# An antibody Fv against a Leptonema illini glyoxalase-family protein

The target was the glyoxalase/bleomycin resistance protein/dioxygenase from Leptonema illini.

Target sequence: MSEKRSFSPYLFFPGNAEEAFLFYKKAFGGEFSSVMRYKDLEGQEFPPDAVEKIMHISLPISEGLELMASDSIESMGPGLVVGNNFAVSIDVQSRKEADRLFEQLSSGGKVHSAMKEEFWGSYFGMLADRFGIQWMISSK

Starting Fv, numbered sequentially along each chain: VH: DVKLQESGGGLVQPGGSLKLSCAASGFDFSKYRMSWVRQTPEKRLEWVAYISPKGNKQYYPDTVKGRFTISRDNAKNTLYLQMNSLKEDTAMYYCARVGITPGPIVALDVWGAGTTVTVSS VL: DIQMTQSPSSLSASLGGKVTITCKASQDVRKILAWYQHKPGKGPRLLIHYAKTLQPGIPSRFSGSGSGRDYSFSISNLEPEDIATYYCLQLLKGMTFGGGTKLEIK

Co-folded model of the target and the binder:
Amino acid sequence: MSEKRSFSPYLFFPGNAEEAFLFYKKAFGGEFSSVMRYKDLEGQEFPPDAVEKIMHISLPISEGLELMASDSIESMGPGLVVGNNFAVSIDVQSRKEADRLFEQLSSGGKVHSAMKEEFWGSYFGMLADRFGIQWMISSK
Amino acid sequence: DVKLQESGGGLVQPGGSLKLSCAASGFDFSKYRMSWVRQTPEKRLEWVAYISPKGNKQYYPDTVKGRFTISRDNAKNTLYLQMNSLKEDTAMYYCARVGITPGPIVALDVWGAGTTVTVSS
Amino acid sequence: DIQMTQSPSSLSASLGGKVTITCKASQDVRKILAWYQHKPGKGPRLLIHYAKTLQPGIPSRFSGSGSGRDYSFSISNLEPEDIATYYCLQLLKGMTFGGGTKLEIK
């Protein structure tokens, strides 16, 4: 009997997590499963620049994959550093869906590798979106 | 090791006063909201006080408001509860850390072992 | 104020068995709900936060579920060390504990 696990990318944004997740909702579809601002924890005091920001937001993408995020507020801790050593990889069911998703996520961002059939047999592309999140998209 | 240790409990007469202390170690105490929670003789848990990381905001339920004062000394990593005008306040008193982090983690994530206060005539 | 109704107040179960405890909130607590184990002479121990997320070091035989106003906590494959009182806590609006459930192993 195997034990069920869940695995979800947890993303950090410098104060624009809500804008980013509205963008992802448009690209992936669905509804947020949670939208929580720092001020929603009643009786907890937060700095003024944090109260309206996202403490936790969650967008289910598919069974077993959920995007999650919070705003990393400078007044509450160390600054956010955007790195290039991490990407979210997603497999979709068709080349048509892969092309659509790639086009939507890459809008305002940077294409690292356009969608094409790769030598290992997958239809594959790589991008950084306009929020600095790196994506790998593949299908058969 | 993250640890909280309460002290200062004891037997006190109705109308009396008592000051509890809680020593914190193993974490940056000054960055955490802290709370006092009590367990009544009926085994119910009740929140009785809360304090912001800087100590400048305090909150109390109506049952203790005006009688209890929570405070902290961040230089000494110590939390306090001044209890005055004691009446039906017999309980085990716990010091607890309020954990609020991404993930989200929102919980009283670290507790002490408690100190007993008995109000008896 | 948010009220938390925890059921049952006590229960008895066999070693290796499974038990389930429920908490119902008077209003939506948006999964800002934790479960605690409390043994005499010790402070409460956080088992689960955010309704279903296990704390590090907590065995997977402990589980939580629920959303909105309705939450459940289960222990499977009961062991002798599970004898304790269990509490839920909501932290969305202030702090409110459930009334507790005393678990005995027969």
């Amino acid at each position: 009997m195997s034990e069920k696990r869940s695995f979800s990318p947890y993303l950090f944004f410098p104060g624009n997590a809500e804008e980013a997740f509205l963008f992802y909702k448009k690209a992936f579809g669905g509804e947020f499963s949670s939208v929580m601002r720092y001020k929603d924890l009643e009786g907890q005091e937060f700095p003024p620049d944090a109260v309206e920001k996202i403490m936790h937001i969650s967008l289910p993408i598919s069974e077993g994959l959920e995007l999650m995020a919070s705003d990393s507020i400078e007044s509450m801790g160390p600054g956010l550093v955007v790195g290039n050593n991490f990407a979210v990889s997603i497999d979709v069911q068709s080349r048509k869906e892969a092309d659509r998703l790639f086009e939507q996520l890459s809008s305002g961002g940077k294409v690292h590798s356009a969608m094409k059939e790769e030598f290992w047999g997958s239809y594959f592309g790589m991008l950084a979106d306009r929020f600095g999140i790196q994506w790998m998209i593949s299908s058969k | 090791d993250v640890k909280l240790q309460e002290s200062g409990g004891g037997l006190v007469q109705p109308g009396g006063s008592l000051k509890l202390s809680c020593a914190a170690s193993g974490f940056d105490f000054s960055k955490y909201r802290m709370s006092w929670v009590r367990q009544t003789p009926e085994k119910r848990l009740e929140w009785v006080a809360y304090i912001s990381p800087k100590g400048n905001k305090q909150y109390y339920p109506d049952t203790v408001k005006g009688r209890f004062t929570i405070s902290r000394d961040n230089a000494k990593n110590t939390l306090y509860l001044q209890m005055n005008s004691l009446k039906e306040d017999t309980a085990m008193y716990y010091c607890a850390r309020v954990g609020i982090t991404p993930g989200p983690i929102v919980a009283l994530d670290v507790w002490g072992a408690g100190t007993t206060v008995t109000v008896s005539s | 104020d948010i009220q938390m109704t925890q059921s049952p107040s006590s229960l008895s179960a066999s070693l290796g068995g499974k038990v389930t405890i429920t908490c119902k909130a008077s209003q939506d607590v948006r999964k800002i709900l934790a479960w605690y184990q409390h043994k005499p002479g010790k402070g409460p121990r956080l088992l689960i936060h955010y309704a279903k997320t296990l704390q590090p070091g907590i065995p997977s035989r402990f589980s939580g579920s629920g959303s909105g106003r309705d939450y459940s906590f289960s222990i499977s494959n009961l062991e002798p060390e599970d004898i304790a009182t269990y509490y839920c806590l909501q932290l969305l609006k202030g702090m409110t504990f459930g009334g507790g459930t005393k678990l005995e192993i027969k």

Every structure and binding effect described here was computed rather than measured.

## The heavy-chain CDR-H2 and CDR-H3 loops

In the model, heavy-chain Y59H appeared to leave the first candidate better at binding. The CDR-H2 tyrosine had only grazed target G43, whereas histidine hydrogen-bonded to target E45, plausibly giving that acidic side chain a useful polar partner. Heavy-chain V106 also gained packing against target M55. This candidate became the current lead.

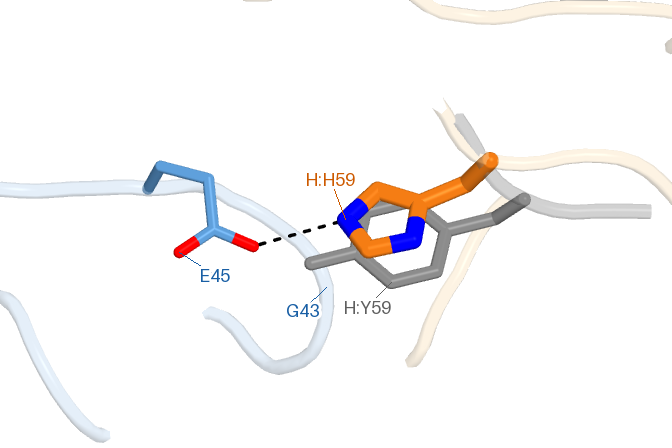
Heavy-chain Y59H beside target G43 and E45, with the old side chain gray, the new one orange and target residues blue. These views use one predicted model apiece and draw its polar contacts as dashes; the description keeps to bonds found in a majority of the models.

As for heavy-chain P102Y, predicted binding ended up far worse. The CDR-H3 proline had rested against target F12. The tyrosine variant could not be placed reliably, so no contacts explained the loss, and proline stayed.

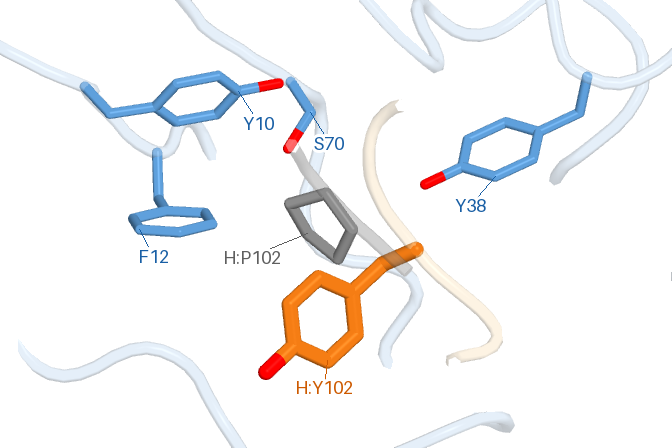
Heavy-chain P102Y laid onto the earlier pose, with target Y10, F12, Y38 and S70.

Heavy-chain Y50F was expected to lower affinity sharply and was set aside. The CDR-H2 tyrosine had packed against target Q44. Phenylalanine lacks only the hydroxyl, suggesting that this group mattered in this setting, but the candidate had no trustworthy pose to show how.

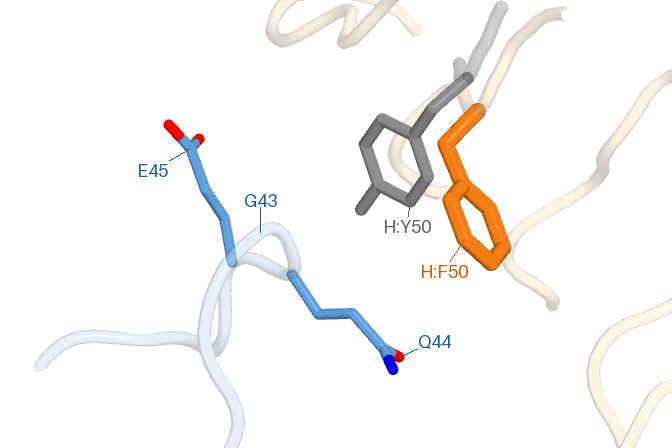
Heavy-chain Y50F near target G43, Q44 and E45.

The bottom line on heavy-chain V98L was much poorer predicted binding. Both side chains merely brushed target Q44. Some contacts formed elsewhere, but heavy-chain R33 lost its hydrogen bond to the target E45 backbone, and heavy-chain I100 came away from target L41 and Q44. The larger residue may have disturbed its neighbors, and it was not kept.

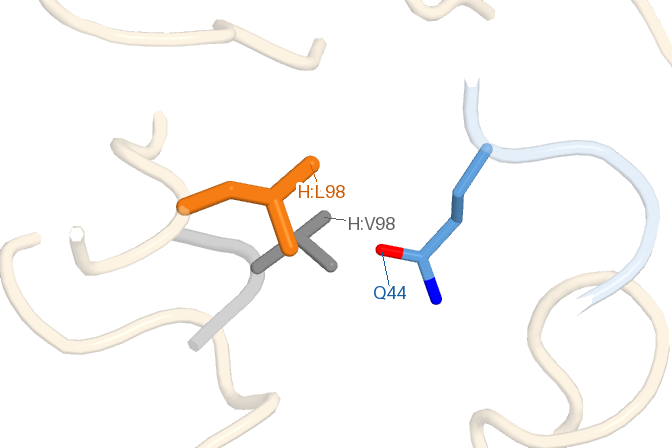
Heavy-chain V98L near target Q44.

For heavy-chain V106L, the computation gave much weaker binding, so valine remained. It had nestled against target L41 and M55, a hydrophobic pair suited to a small nonpolar side chain. Leucine may have been too long, although no dependable pose emerged to confirm crowding.

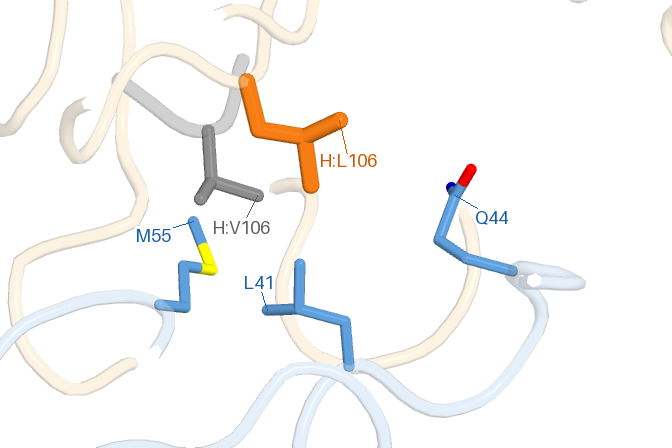
Heavy-chain V106L with target L41, Q44 and M55.

## CDR-L3 and the tip of CDR-H3

In the model, light-chain M95R appeared to improve binding. Methionine had made only glancing contact with target Q44, while arginine, a long hydrogen-bond donor, reached the backbone of target G43. Heavy-chain Y50 also gained a hydrogen bond to the target Q44 backbone. Exposed backbone in this target loop probably favored polar partners. The mutation joined heavy-chain Y59H in the current lead.

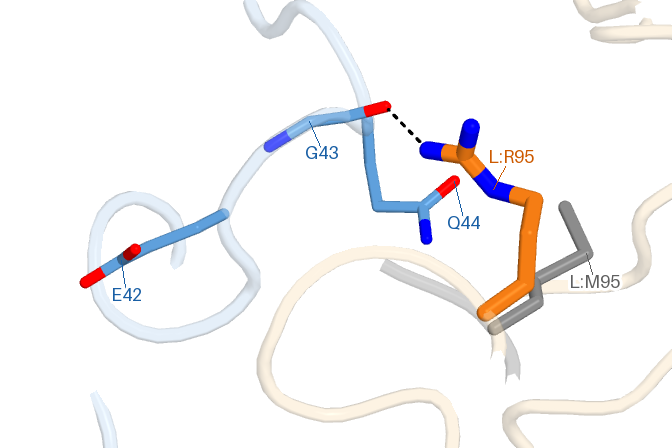
Light-chain M95R beside target E42, G43 and Q44.

As for heavy-chain P102Y on this updated lead, predicted binding ended up far worse. Proline had packed against target Y10 and F12, and tyrosine kept only F12. Despite gains elsewhere, hydrogen bonds disappeared between the heavy-chain G103 backbone and target Y10, and between heavy-chain R33 and the target E45 backbone. The candidate was dropped.

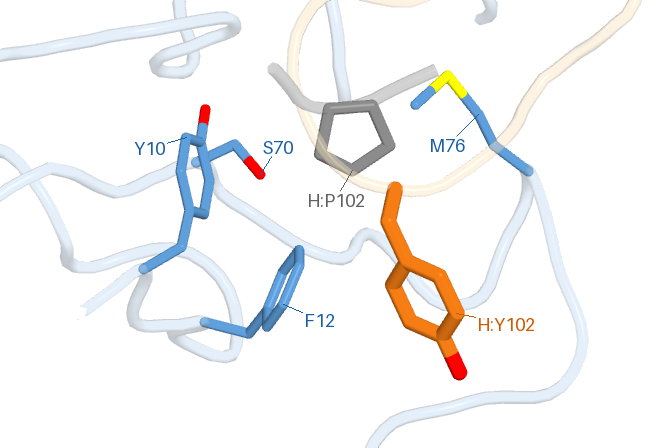
Heavy-chain P102Y with target Y10, F12, S70 and M76.

Light-chain K93Y was expected to reduce affinity greatly. Both residues lay against target E42, but tyrosine lacked the positive charge that had supported a salt bridge there in the starting design. Heavy-chain P104 also lost its packing with target M55. Lysine was retained.

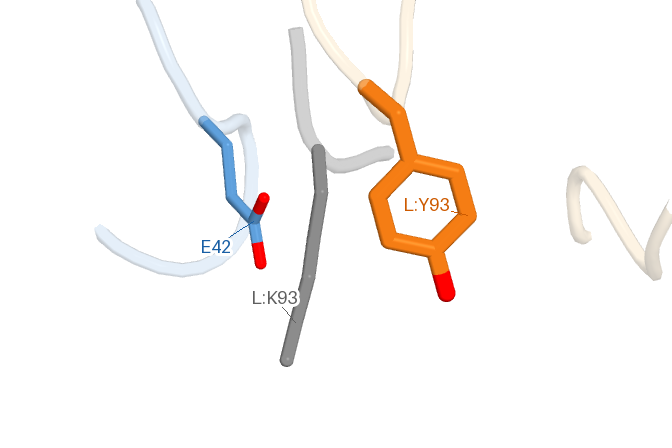
Light-chain K93Y beside target E42.

## CDR-H3 and its neighboring loops

The bottom line on heavy-chain H59Y, V98I, T101S and P104L together was far poorer predicted binding. The restored tyrosine still hydrogen-bonded to target E45, but none of the new CDR-H3 residues held a stable contact, whereas the proline had packed against target M55 and H56. The pose shifted, and heavy-chain I100 traded target Q44 and F46 for M76 and G77. No single mutation could be blamed, and none was kept.

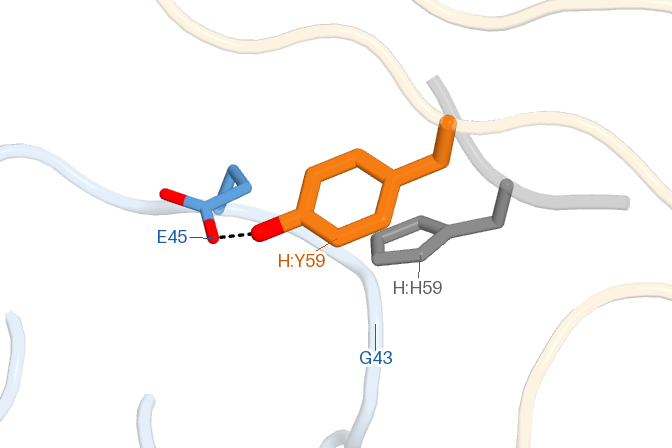
Heavy-chain H59Y near target G43 and E45.

Computed binding for heavy-chain G103A was weaker. The glycine backbone had hydrogen-bonded to target Y10, while alanine only skimmed target F12. Heavy-chain I100 lost target Q44 and F46, and a new salt bridge from heavy-chain K57 to target E45 did not compensate. Glycine, which may have allowed a turn that a methyl group hindered, stayed.

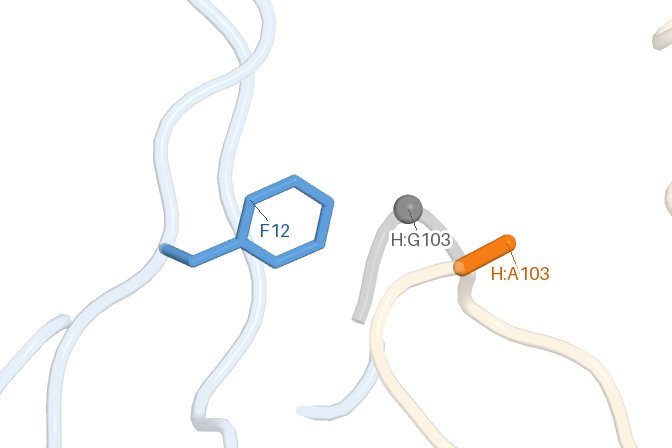
Heavy-chain G103A near target F12, with the old binder laid onto the new pose.

In the model, heavy-chain R33P, H59Y and I105T with light-chain L91Q appeared to leave the Fv worse at binding. The CDR-H1 arginine had hydrogen-bonded to the backbone of target Q44 and E45 and packed against Q44 and F46, while proline made no lasting contact. The tyrosine kept a hydrogen bond to target E45, the threonine lost a faint touch on target M55, and the glutamine remained marginal. Losing arginine was a plausible cause, though this discarded candidate did not isolate it.

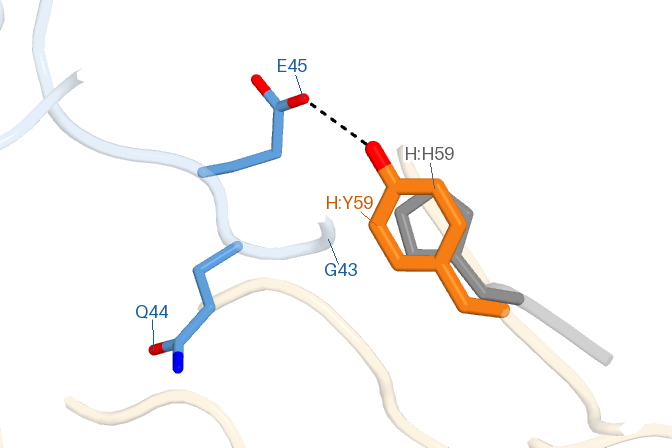
Heavy-chain H59Y with target G43, Q44 and E45.

## Contacts at target E42 and H56

As for light-chain K93E, predicted binding ended up far worse, and the current lead stood. Lysine had lain against target E42, so glutamate would have brought like charges together. Repulsion remained an inference, because the variant's placement was uncertain.

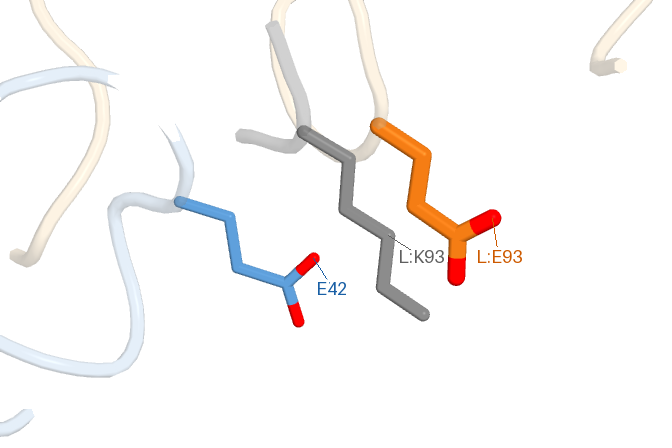
Light-chain K93E laid onto the earlier pose, beside target E42.

Heavy-chain P104H was expected to lower affinity and was not adopted. Proline had packed against target M55 and H56. Histidine kept H56 and added a hydrogen bond to it, but the M55 packing went, as did the bond from heavy-chain G103 to target Y10. Proline's rigid ring may have helped position the adjacent backbone.

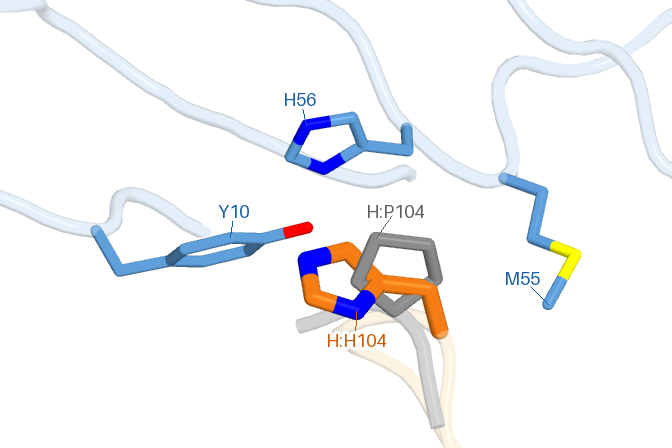
Heavy-chain P104H with target Y10, M55 and H56.

The bottom line on light-chain K93S was much poorer predicted binding, although serine hydrogen-bonded to target E42 where lysine had packed. Aromatic, acidic and small polar replacements had now all fared badly, suggesting that lysine's charge and reach mattered. Lysine stayed again.

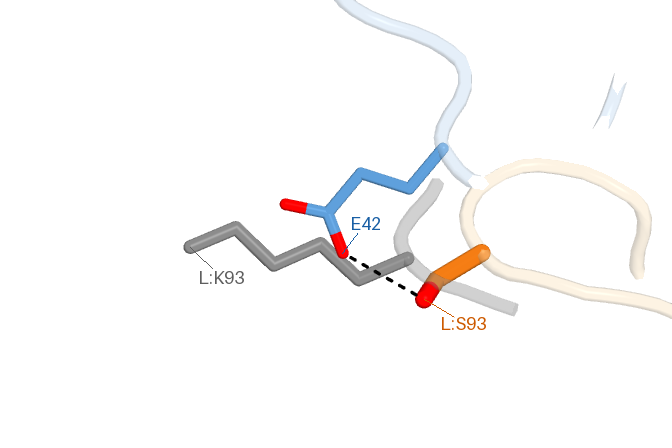
Light-chain K93S beside target E42.

## The loops around target Q44

For heavy-chain Y50F, V98L and P102Y with light-chain G94L, the computation gave tighter binding, and all four entered the current lead. Where proline had contacted target Y10 and F12, heavy-chain Y102 packed against target F12, S70, S72 and M76 and hydrogen-bonded to S72 and the I73 backbone. A ring tipped with a hydroxyl seemed to suit this partly nonpolar, partly polar patch.

Heavy-chain F50 gave up a hydrogen bond but still packed against target Q44 and E45, and heavy-chain L98 remained peripheral. Light-chain L94 kept glycine's backbone bond with target E42, and the backbones of light-chain L94 and L91 both gained bonds to target Q44. Each heavy-chain mutation had fared badly alone in earlier leads, so the effects apparently depended on context. Light-chain G94L was never tried alone and could not be given the credit.

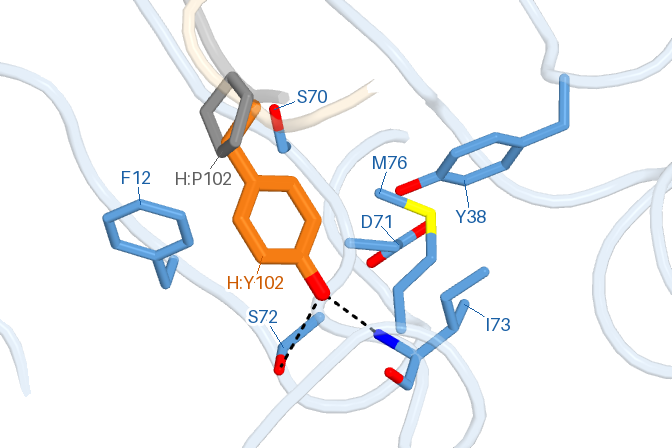
Heavy-chain P102Y with target F12, Y38, S70, D71, S72, I73 and M76.

In the model, heavy-chain F50H, I100P, T101I and P104D appeared to leave binding far worse. The histidine added a hydrogen bond to the target Q44 backbone, the new isoleucine reached target Y38 and F46, and the aspartate exchanged packing on target H56 for a backbone bond to target Y10. However, heavy-chain P100 lacked the former packing on target Q44 and F46, and heavy-chain Y102 lost its bonds to target S72 and I73. The losses presumably outweighed the gains, and the whole set was dropped.

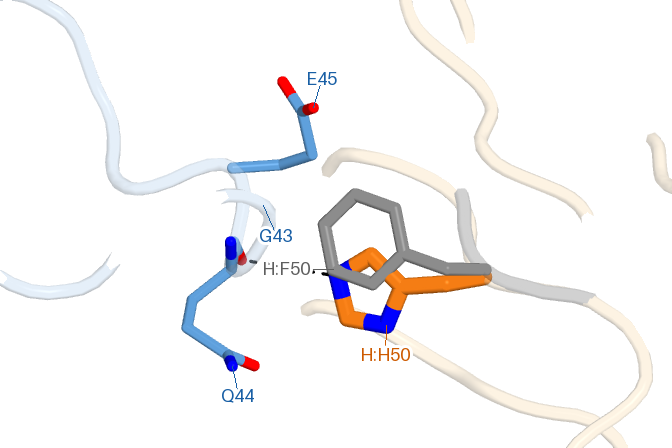
Heavy-chain F50H near target G43, Q44 and E45, with the old binder laid onto the new pose.

Heavy-chain R33Q was expected to lower affinity steeply. Arginine had bonded to the backbone of target Q44 and E45 and lain against Q44 and F46, whereas the shorter, neutral glutamine scarcely reached Q44 and E45. Nearby packing also rearranged. This single mutation supported the earlier suspicion that arginine anchored the target loop, and the current lead was unchanged.

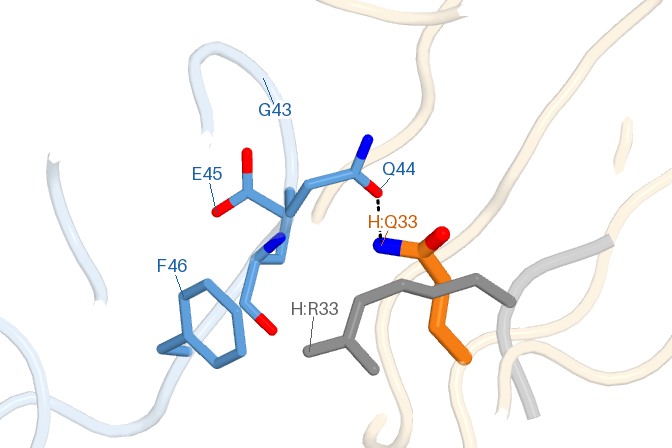
Heavy-chain R33Q with target G43, Q44, E45 and F46.

## The interface as a whole

The best design carried heavy-chain Y50F, Y59H, V98L and P102Y with light-chain G94L and M95R. It was predicted to bind far better than the start, with moderate confidence in its modelled interface.

Final sequences: VH: DVKLQESGGGLVQPGGSLKLSCAASGFDFSKYRMSWVRQTPEKRLEWVAFISPKGNKQHYPDTVKGRFTISRDNAKNTLYLQMNSLKEDTAMYYCARLGITYGPIVALDVWGAGTTVTVSS VL: DIQMTQSPSSLSASLGGKVTITCKASQDVRKILAWYQHKPGKGPRLLIHYAKTLQPGIPSRFSGSGSGRDYSFSISNLEPEDIATYYCLQLLKLRTFGGGTKLEIK

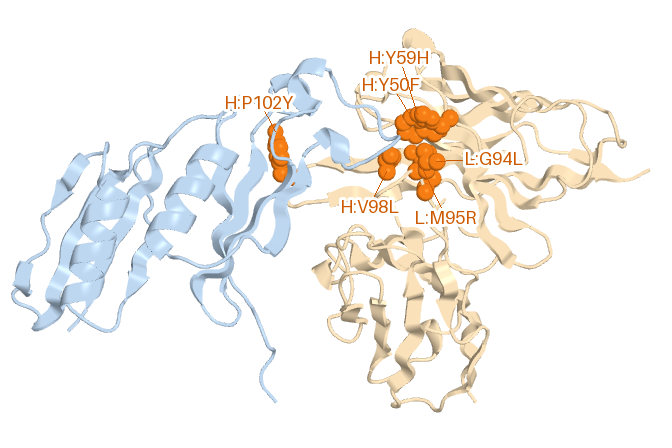
The final complex, with the target pale blue, the binder pale orange and side chains that differ from the start as orange spheres.

The predictions favored a binder that held the target's L41 to F46 loop through both backbone and side chains. That meant long donors at heavy-chain R33 and light-chain R95, a polar partner for target E45 at heavy-chain H59, and a positive charge facing target E42 at light-chain K93. Nonpolar heavy-chain F50, I100 and V106 supplied packing. Light-chain R30 and I32 also made contacts, but were never varied.

At the CDR-H3 tip, the predictions favored heavy-chain G103 against target Y10 and heavy-chain P104 against target H56. Heavy-chain F50, L98 and Y102 were favored only in the combination that included light-chain L94. The changes to avoid were shortening heavy-chain R33, removing or reversing the charge of light-chain K93, enlarging heavy-chain G103 or V106, and replacing heavy-chain P104, even when the replacement offered a new hydrogen bond.